Biochemist: The target is the interleukin 17-like protein of Cyprinus carpio: MLLISGLSSADYKCSTCNCTAAEFQSVAINLGIPILNKGISKTSLSPWTYDCAVDIDRIPMFICNAVCDKSCIKLVHAKPAGIKVRINTFRRYPCSNGSYRLSKEDYNLIVGCTCII

The starting nanobody, numbered sequentially along its chain, is: QVQLQESGGGLVQPGGSLRLSCIASGRTSDVDAYGWFRQVPGKERTFVSGIEPEDDIKYYVNSVKGRFTISRDRAKNTVYLQMNSLKPEDTAVYYCAAIDLSENITYWGQGTQVTVSS

Predicted complex (target, then binder):
């Protein structure tokens, strides 16, 4: 959510074939470094690790999803569940003139894990 | 306010290895991530590998996974790219990058040429 909200100006500029590769890369890298909650991931009653992926044609370029551990700590009847947040991503497509346009895509980001019954 | 100096490029045969080094100086405490990019003449500079300095989270494009390893020596403020099983497709100028998210700035080194040729 936070990483994608700053992309609306790029979306307006790049709704047609008017973005350069350099403009795309600058935005994709600087908005793509994920904000991870690494302290809570280890101390949660539903601990998790991160599975990170790179896509050079996407804003954000880097996405890390939480991957829940198999069980909840000290909560026998609870099970881990991922906390999902829907975010906008943008994918670049090449144009015939060597520039790019962006297309908005939904992405379900798993930001952490919690115990549910 | 971050200066980057690459070294370690050169000419190597296919299947060979090289290790690139990038020494960072200046306000390195403000750097959120380091990375390696590469560029072939006439094409865009593209991401290769990255590392977050605090937690050593590492990123690789699929084409280099299993062949390239990014690492860091915190005492020397140096980032490395170990490149194994090199292919002709890896021929490019390799650039070190330092990313400062708070200032929305990416700092670049001068580049080092890697050539993979028989």
């Amino acid at each position: 959510m936070l990483l994608i909200s700053g992309l609306s100006s790029a979306d307006y500029k790049c709704s047609t074939c008017n973005c350069t590769a350099a403009e795309f890369q600058s935005v994709a890298i600087n908005l793509g470094i994920p904000i991870l909650n690494k302290g809570i991931s280890k101390t949660s009653l539903s601990p998790w690790t991160y599975d990170c992926a790179v896509d050079i044609d996407r804003i954000p370029m880097f996405i890390c999803n939480a991957v829940c551990d198999k069980s909840c700590i000290k909560l026998v009847h609870a099970k881990p569940a991922g906390i999902k947040v829907r975010i906008n991503t943008f994918r670049r497509y090449p144009c015939s003139n060597g520039s790019y346009r962006l297309s908005k895509e939904d992405y379900n980001l798993i930001v952490g894990c919690t115990c549910i019954i | 306010q971050v200066q980057l100096q690459e070294s370690g490029g050169g000419l190597v045969q296919p299947g060979g290895s090289l290790r690139l080094s990038c020494i960072a100086s200046g306000r390195t405490s403000d750097v959120d991530a380091y990375g390696w990019f590469r560029q072939v003449p006439g094409k865009e500079r593209t991401f290769v590998s990255g590392i977050e300095p605090e937690d050593d989270i590492k990123y690789y494009v699929n084409s280099v996974k299993g062949r390239f390893t990014i690492s860091r020596d915190r005492a020397k403020n140096t980032v490395y790219l170990q490149m194994n099983s090199l292919k002709p497709e890896d021929t490019a100028v390799y650039y070190c990058a330092a990313i400062d998210l708070s200032e929305n700035i990416t700092y670049w080194g001068q580049g080092t040429q890697v050539t993979v040729s028989s």

Structural biologist: Every structure and effect on binding here is computed, from a prediction model's assessment of the interface, rather than measured.

Biochemist: What happens with Asn104 to Lys, in the binder's CDR3?

Structural biologist: Asn104 packs against the target's Asn30 and hydrogen-bonds to it. Computed binding goes up, making this variant the reference. Lysine only grazes Asn30, and the binder's Thr106 loses its hydrogen bond there, while framework Phe37 gains contact with the target's Gln25. The binder may settle better against this helical stretch, though the contacts leave the gain largely unexplained.

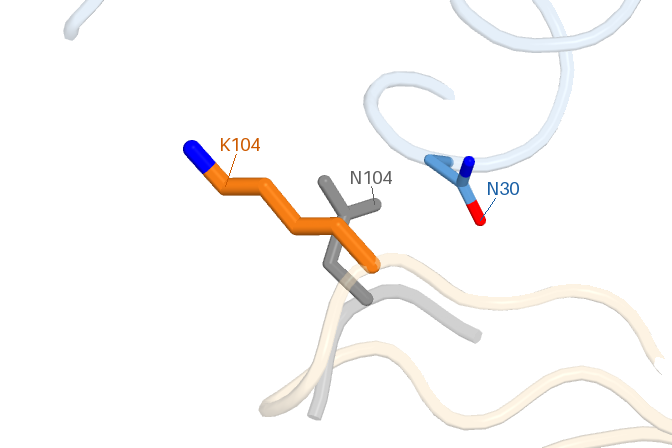
Asn104 to Lys beside the target's Asn30, with the old side chain gray, the new one orange and target residues blue. Each close-up shows one of several predicted models, with close polar atoms joined by dashes; the discussion ignores those that don't recur across predictions.

Biochemist: How about Glu52 to Asp and Tyr59 to Ser in CDR2, with Leu101 to Asn in CDR3?

Structural biologist: On the target, Glu52 touches Ile33, Tyr59 covers Cys52, Val54 and Phe62, and Leu101 meets Asn30 and Ile33. Computed binding goes down. Asp52 forms a salt bridge with the target's Lys38, but Ser59 scarcely reaches its patch and Asn101 shifts to Gly32. Lost hydrophobic packing probably outweighs the charge pair.

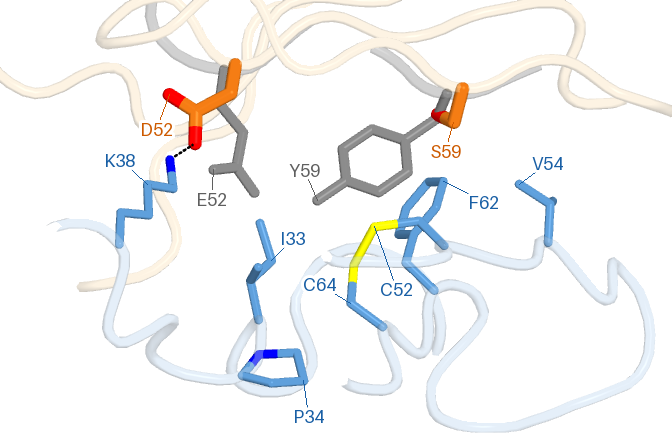
Tyr59 to Ser and Glu52 to Asp, near the target's Ile33, Lys38, Val54 and Phe62.

Biochemist: And Lys58 to Arg, Tyr59 to Phe and Leu101 to Tyr?

Structural biologist: Lys58 has no lasting contact, Tyr59 lies on that hydrophobic patch, and Leu101 meets the target's Asn30 and Ile33. Computed binding holds about level, so the reference stays. Arg58 remains unengaged, Phe59 adds the target's Ile33 and Cys64, and Tyr101 packs against Gly32 and Ile33, hydrogen-bonding to the latter's backbone. The binder's Ile99 loses Ile33, perhaps offsetting these gains.

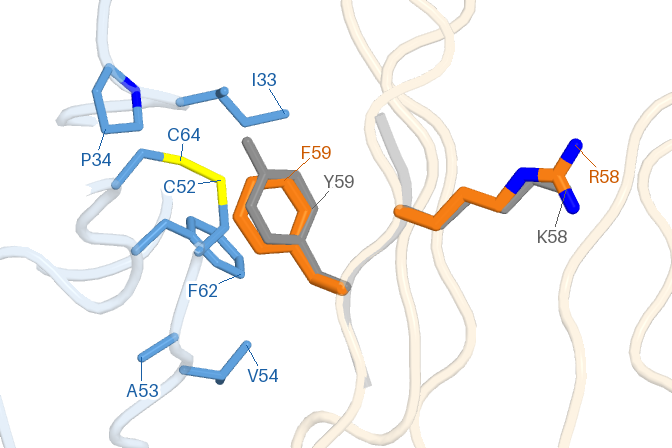
Tyr59 to Phe and Lys58 to Arg, with the target's Ile33, Cys52, Val54, Phe62 and Cys64.

Biochemist: Within CDR3, what about Ile99 to Met, Leu101 to Met and Lys104 to Gln?

Structural biologist: Ile99 spans the target's Ile29 and Ile33, Leu101 meets Asn30 and Ile33, and Lys104 brushes Asn30. This lowers computed binding. Met99 keeps only Ile29, Met101 adds Leu31, and Gln104 still just brushes Asn30. Flexible methionines may fit less snugly than branched side chains, but no edit is isolated.

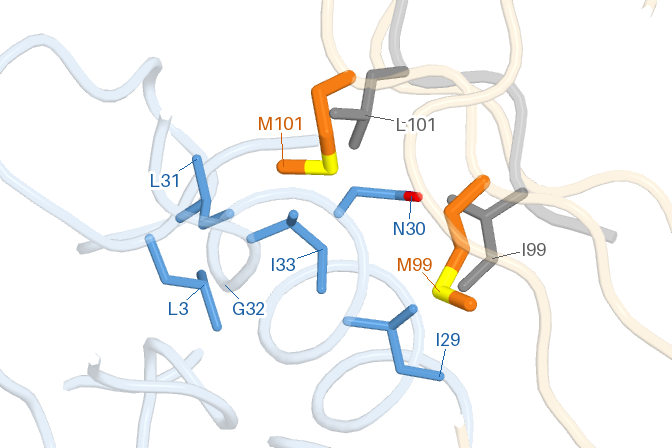
Leu101 to Met and Ile99 to Met, near the target's Ile29, Asn30, Leu31 and Ile33.

Biochemist: What does Tyr59 to Lys do alone?

Structural biologist: It replaces the ring covering the target's Cys52, Val54 and Phe62. Computed binding goes down sharply, and the binder can no longer be placed reliably. Burying a charge against these nonpolar strand residues is probably costly, as is losing the ring.

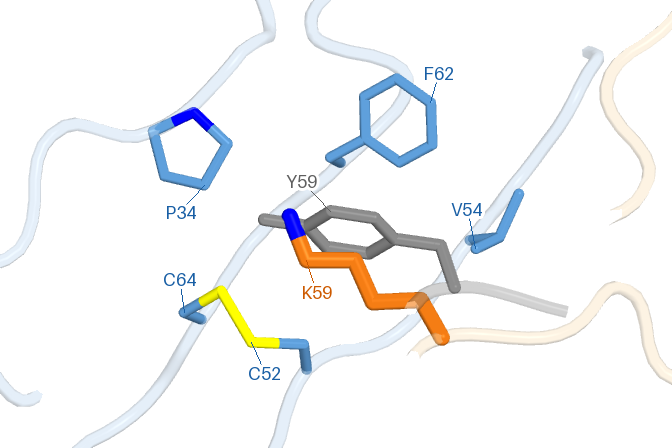
Tyr59 to Lys, with the target's Cys52, Val54 and Phe62.

Biochemist: And Tyr59 to Phe with Leu101 to Tyr, leaving Lys58 alone?

Structural biologist: Again, Tyr59 starts on the target's strand patch and Leu101 on its Asn30 and Ile33. Computed binding is essentially unchanged. Phe59 broadens its coverage and Tyr101 bonds to Ile33's backbone, while Ile99 loses that target residue. The earlier Arg58 apparently mattered little, and the tyrosine hydroxyl at 59 looks dispensable.

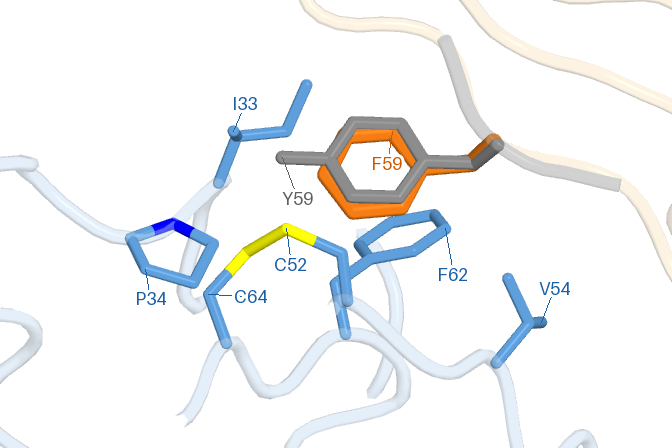
Tyr59 to Phe among the target's Ile33, Cys52, Val54, Phe62 and Cys64.

Biochemist: What about Ile57 to Trp, Leu101 to Met and Thr106 to Ser?

Structural biologist: Ile57 in CDR2 leans on the target's Lys38, Leu101 meets Asn30 and Ile33, and Thr106 skims Ile29 and Asn30. There is a large drop in computed binding, with no dependable pose. Tryptophan might be too bulky at 57, but the blame cannot be assigned.

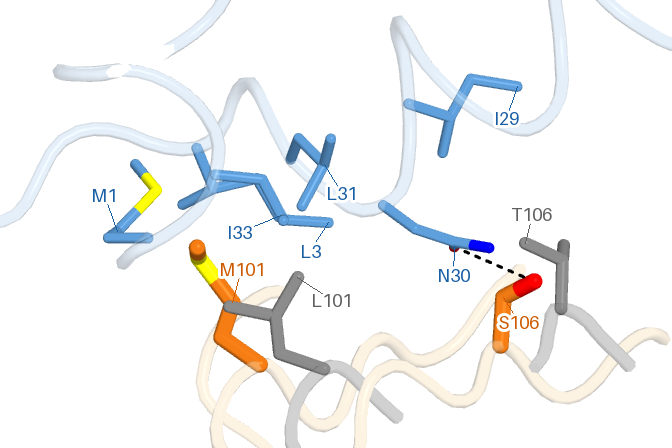
Leu101 to Met and Thr106 to Ser, near the target's Ile29, Asn30 and Ile33.

Biochemist: How do Ala33 to Val in CDR1, Asp55 to Thr and Ile57 to Val fare?

Structural biologist: Ala33 grazes the target's Ile33, while Asp55 and Ile57 flank its Lys38. Computed binding falls steeply, and the placement becomes uncertain. Changing both CDR2 residues may loosen the hold on Lys38, though there are no trustworthy contacts to confirm it.

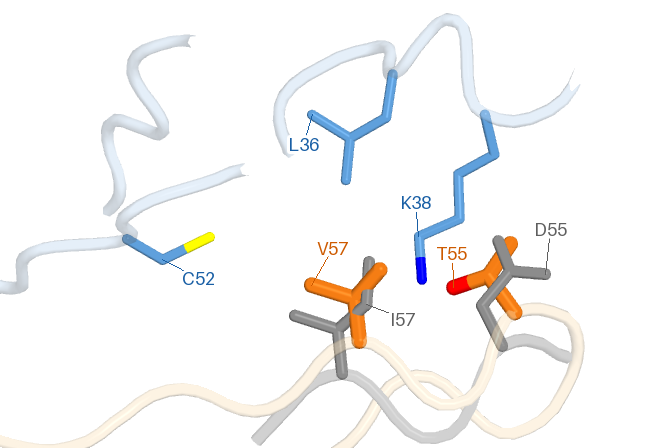
Ile57 to Val and Asp55 to Thr, near the target's Leu36, Lys38 and Cys52.

Biochemist: And Ile57 to Glu, Tyr59 to Leu and Ile99 to Ala?

Structural biologist: On the target, these touch Lys38, the strand patch, and Ile29 with Ile33, respectively. Computed binding goes far down, without a credible pose. Nonpolar surface shrinks at three sites together, which plausibly costs more than a glutamate near Lys38 could repay.

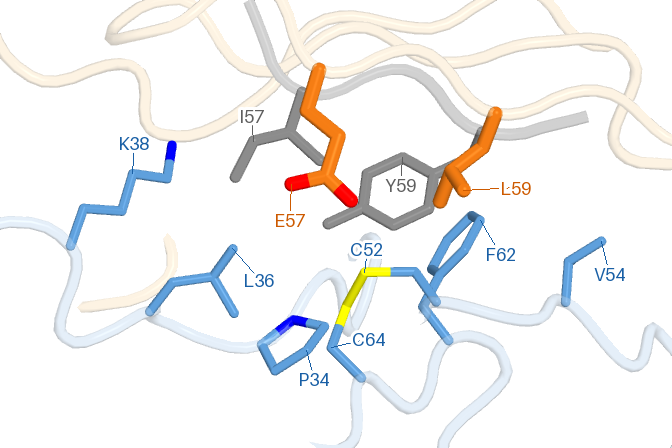
Tyr59 to Leu and Ile57 to Glu, with the target's Lys38, Cys52, Val54 and Phe62.

Biochemist: What follows from Asp55 to Ser, Ile99 to Val and Leu101 to Tyr?

Structural biologist: Asp55 rests on the target's Lys38, Ile99 on Ile29 and Ile33, and Leu101 on Asn30 and Ile33. Computed binding declines. Tyr101 makes its hydrogen bond to Ile33's backbone, but Ser55 and Val99 hardly reach the target, and Phe37 loses Gln25. The shorter side chains may leave gaps.

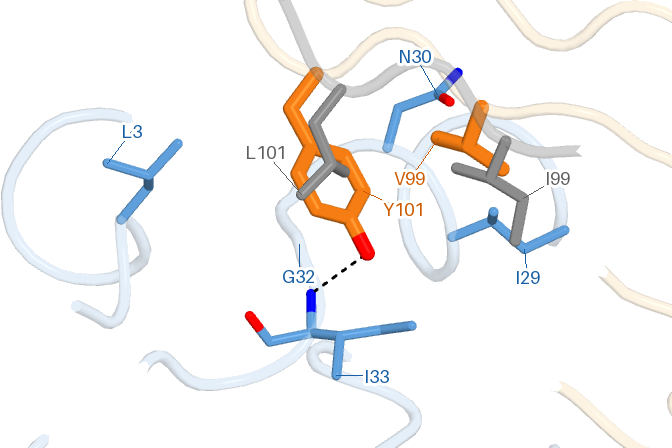
Leu101 to Tyr and Ile99 to Val, near the target's Ile29, Asn30, Gly32 and Ile33.

Biochemist: What about Ala33 to Ile, Tyr59 to Val and Ile99 to Trp?

Structural biologist: Ala33 skims the target's Ile33, Tyr59 covers the strand patch, and Ile99 spans Ile29 and Ile33. Computed binding goes down, and the binder shifts. Its new isoleucine reaches the target's Phe62, Val59 misses Val54, and Trp99 packs on Ile29 and bonds to its backbone. Leu101 and Phe37 lose contacts, suggesting the redistributed bulk disturbs the fit.

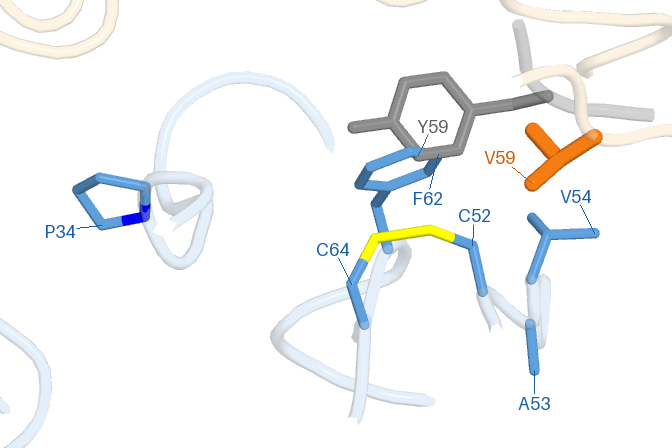
Tyr59 to Val, with the target's Cys52, Val54 and Phe62.

Biochemist: And Asp56 to Gly, in CDR2?

Structural biologist: Asp56 has no persistent partner on the target. Computed binding barely moves, and the reference stands. Glycine has no partner either, although neighboring Asp55 gains a backbone hydrogen bond with the target's Lys38. This side chain seems to contribute little.

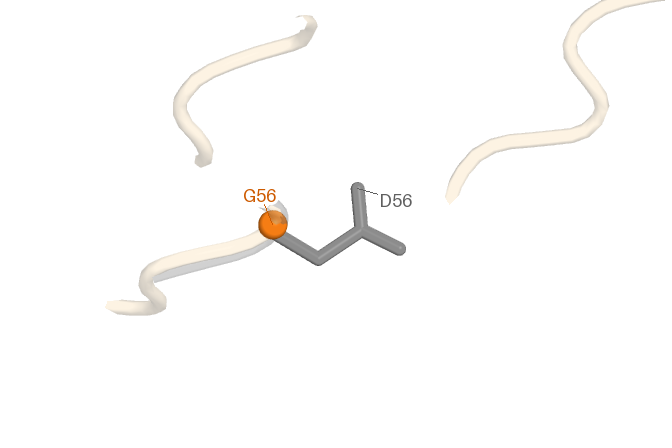
Asp56 to Gly, with no target residue near enough to be drawn.

Biochemist: How about Asp55 to Ser with Leu101 to Phe?

Structural biologist: Asp55 contacts the target's Lys38, and Leu101 its Asn30 and Ile33. The pair brings computed binding down. Ser55 makes a backbone hydrogen bond with Lys38, but Phe101 trades Ile33 for Gly32, and Ile99 loses Ile33 too. Uncovering that isoleucine may contribute.

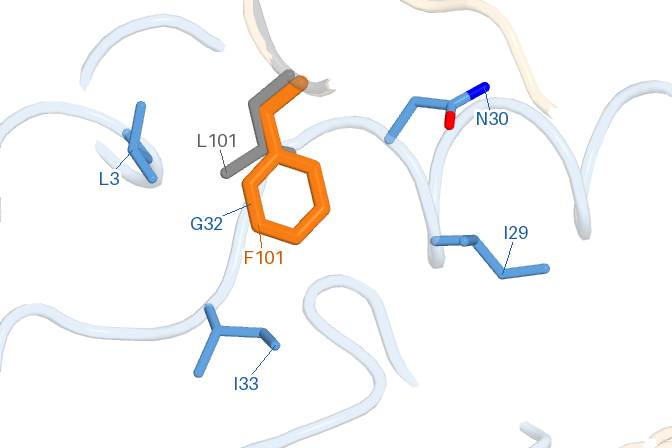
Leu101 to Phe, near the target's Asn30, Gly32 and Ile33.

Biochemist: What happens with Pro53 to Val, Asp55 to Ser and Tyr59 to Phe, all in CDR2?

Structural biologist: Pro53 has no steady partner, Asp55 touches the target's Lys38, and Tyr59 covers Cys52, Val54 and Phe62. Computed binding goes up, and all three edits enter the reference. Val53 stays off the target, Ser55 grazes Lys38, and Phe59 adds Pro34 and Cys64. Ser55 and Phe59 appeared earlier without a gain, so replacing proline may let the loop seat better, but nothing isolates that.

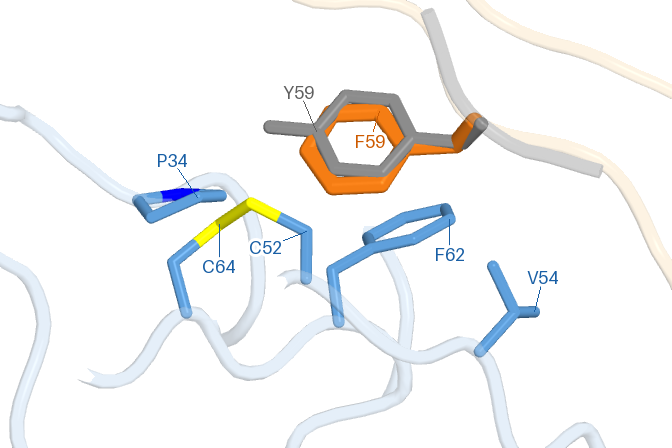
Tyr59 to Phe among the target's Pro34, Cys52, Val54, Phe62 and Cys64.

Biochemist: From there, what about Ser55 to Thr, Asp100 to Ser and Leu101 to Val?

Structural biologist: Ser55 brushes the target's Lys38, Asp100 brushes Asn30, and Leu101 packs against Asn30 and Ile33. Computed binding stays about the same, so these are not kept. Thr55 packs against Lys38, Ser100 remains marginal, and Val101 retains only Ile33. Small gains and losses may cancel.

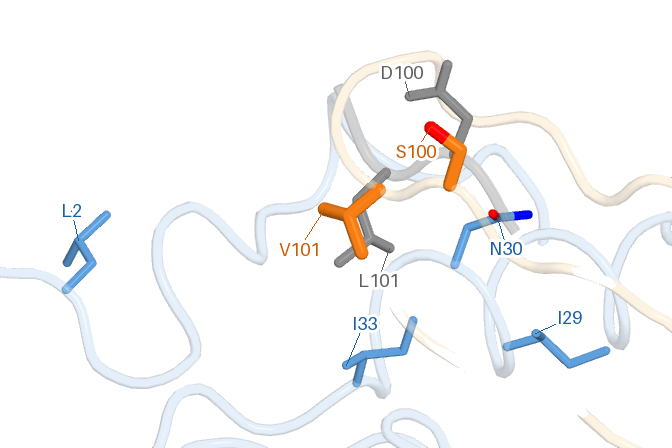
Leu101 to Val and Asp100 to Ser, near the target's Asn30 and Ile33.

Biochemist: And Ser55 to Asp, Phe59 to Tyr and Lys104 to Asn?

Structural biologist: Ser55 and Lys104 lightly touch the target's Lys38 and Asn30, and Phe59 covers the patch. Computed binding drops a long way. Yet Asp55 forms a salt bridge with Lys38, Asn104 hydrogen-bonds to Asn30, and Tyr59 keeps the same partners. Phe37 does lose Gln25, but the contacts poorly explain so large a fall. This is the starting sequence plus Val53, so valine alone cannot account for the progress.

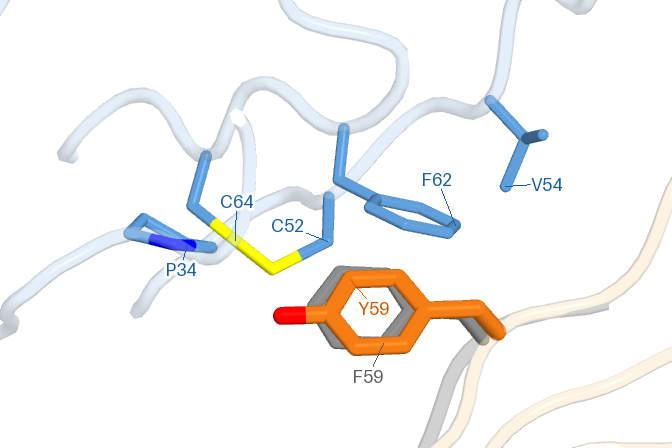
Phe59 to Tyr, with the target's Pro34, Cys52, Val54, Phe62 and Cys64.

Biochemist: What about Lys104 to Met and Ile105 to Phe?

Structural biologist: Both CDR3 residues only skim the target's Asn30. Computed binding goes down. Met104 packs against Asn30 and Leu31 and makes a backbone hydrogen bond with Asn30, while Phe105 stays peripheral. Phe37 again loses the target's Gln25, so tighter contact here may come at the framework's expense.

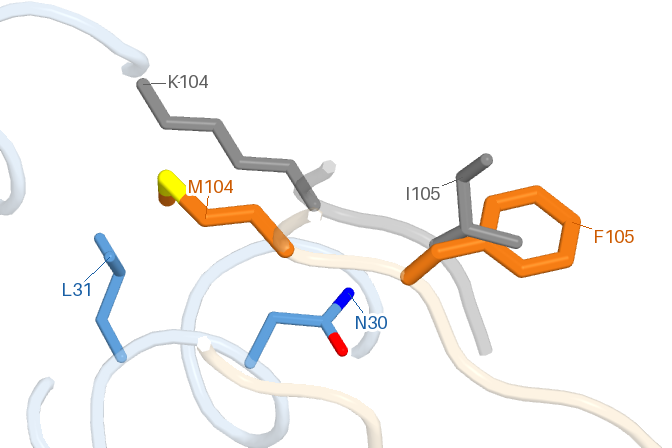
Lys104 to Met and Ile105 to Phe, beside the target's Asn30 and Leu31.

Biochemist: How do Ala33 to Phe and Leu101 to Tyr fare?

Structural biologist: Ala33 hardly touches the target's Ile33, and Leu101 meets Asn30 and Ile33. Computed binding rises, giving a new reference. Phe33 reaches the target's Phe62, and Tyr101 rests on Gly32. Phe59 swaps Pro34 for Ile33, Ile99 swaps Ile33 for Asn30, and Lys104 gains a backbone hydrogen bond with Asn30. Aromatic packing on Phe62 is a plausible cause, though the edits come together.

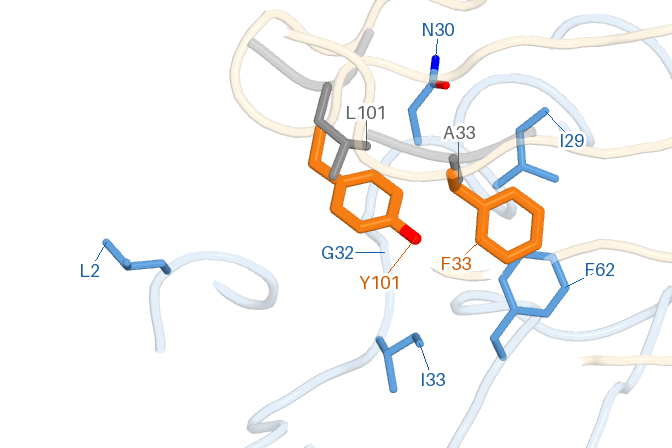
Leu101 to Tyr and Ala33 to Phe, near the target's Gly32, Ile33 and Phe62.

Biochemist: And Phe33 to Tyr with Ile105 to Trp?

Structural biologist: Phe33 packs against the target's Phe62, and Ile105 grazes Asn30. Computed binding goes down heavily, and the pose moves. Tyr33 leaves Phe62 for the target's Ile33 and a hydrogen bond to Pro34's backbone. Trp105 bonds with Ile29 and Asn30, and Glu52 pairs with Lys38, but Phe37 loses Gln25. The hydroxyl or the larger ring may push the binder out of its better seat.

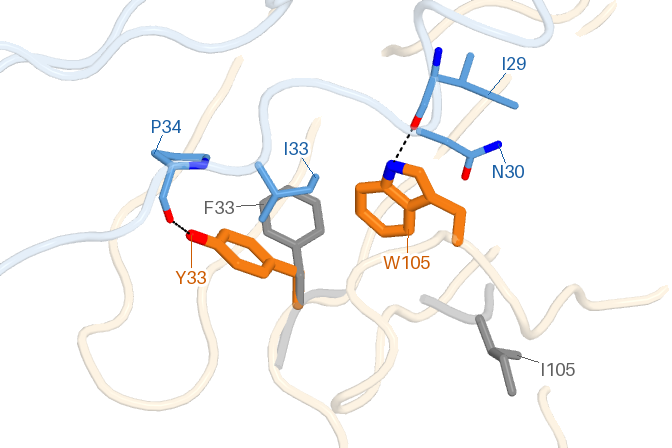
Ile105 to Trp and Phe33 to Tyr, with the old binder laid onto the new pose, near the target's Ile29, Asn30, Ile33 and Pro34.

Biochemist: Which design comes out best overall?

Structural biologist: The one carrying Phe33, Val53, Ser55, Phe59, Tyr101 and Lys104. Its computed binding is far above the start's, and its interface is confidently predicted: QVQLQESGGGLVQPGGSLRLSCIASGRTSDVDFYGWFRQVPGKERTFVSGIEVESDIKFYVNSVKGRFTISRDRAKNTVYLQMNSLKPEDTAVYYCAAIDYSEKITYWGQGTQVTVSS

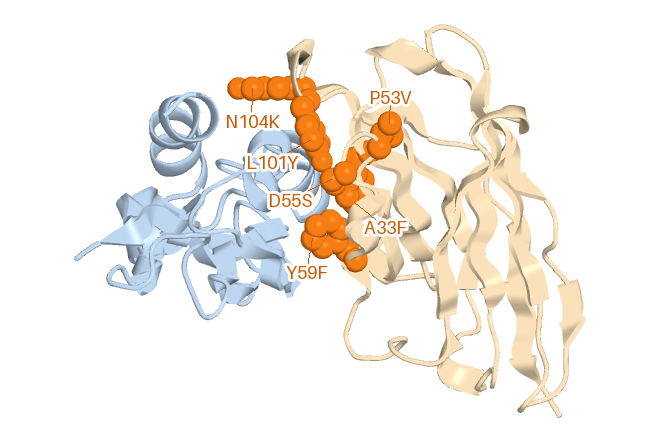
The whole final complex, with the target pale blue, the binder pale orange and side chains that differ from the start as orange spheres.

Biochemist: So what does this target want from a binder?

Structural biologist: The predictions favor aromatic cover for its hydrophobic patch: Phe59 over Cys52, Val54, Phe62 and Cys64, with Phe33 and framework Phe47 also meeting Phe62. They favor branched, nonpolar Ile57 by the target's Leu36 and Ile99 on its Ile29, although neither is tested alone. Lys104 beats asparagine beside the target's Asn30, while position 101 tolerates tyrosine, leucine or valine, depending on context.

The unedited framework also carries contacts: Phe37 with the target's Gln25 and Ile29, Arg45 with Gln25, and Glu44 in a salt bridge with Arg92. The binder's Glu54 pairs with the target's Lys38, so position 55 can be small and neutral.

The predictions disfavor lysine at 59, and combinations that remove that ring, replace Ile57 or Ile99, or enlarge 105. Extra hydrogen bonds and salt bridges often accompany lower computed binding, so they are a poor reason to give up nonpolar packing.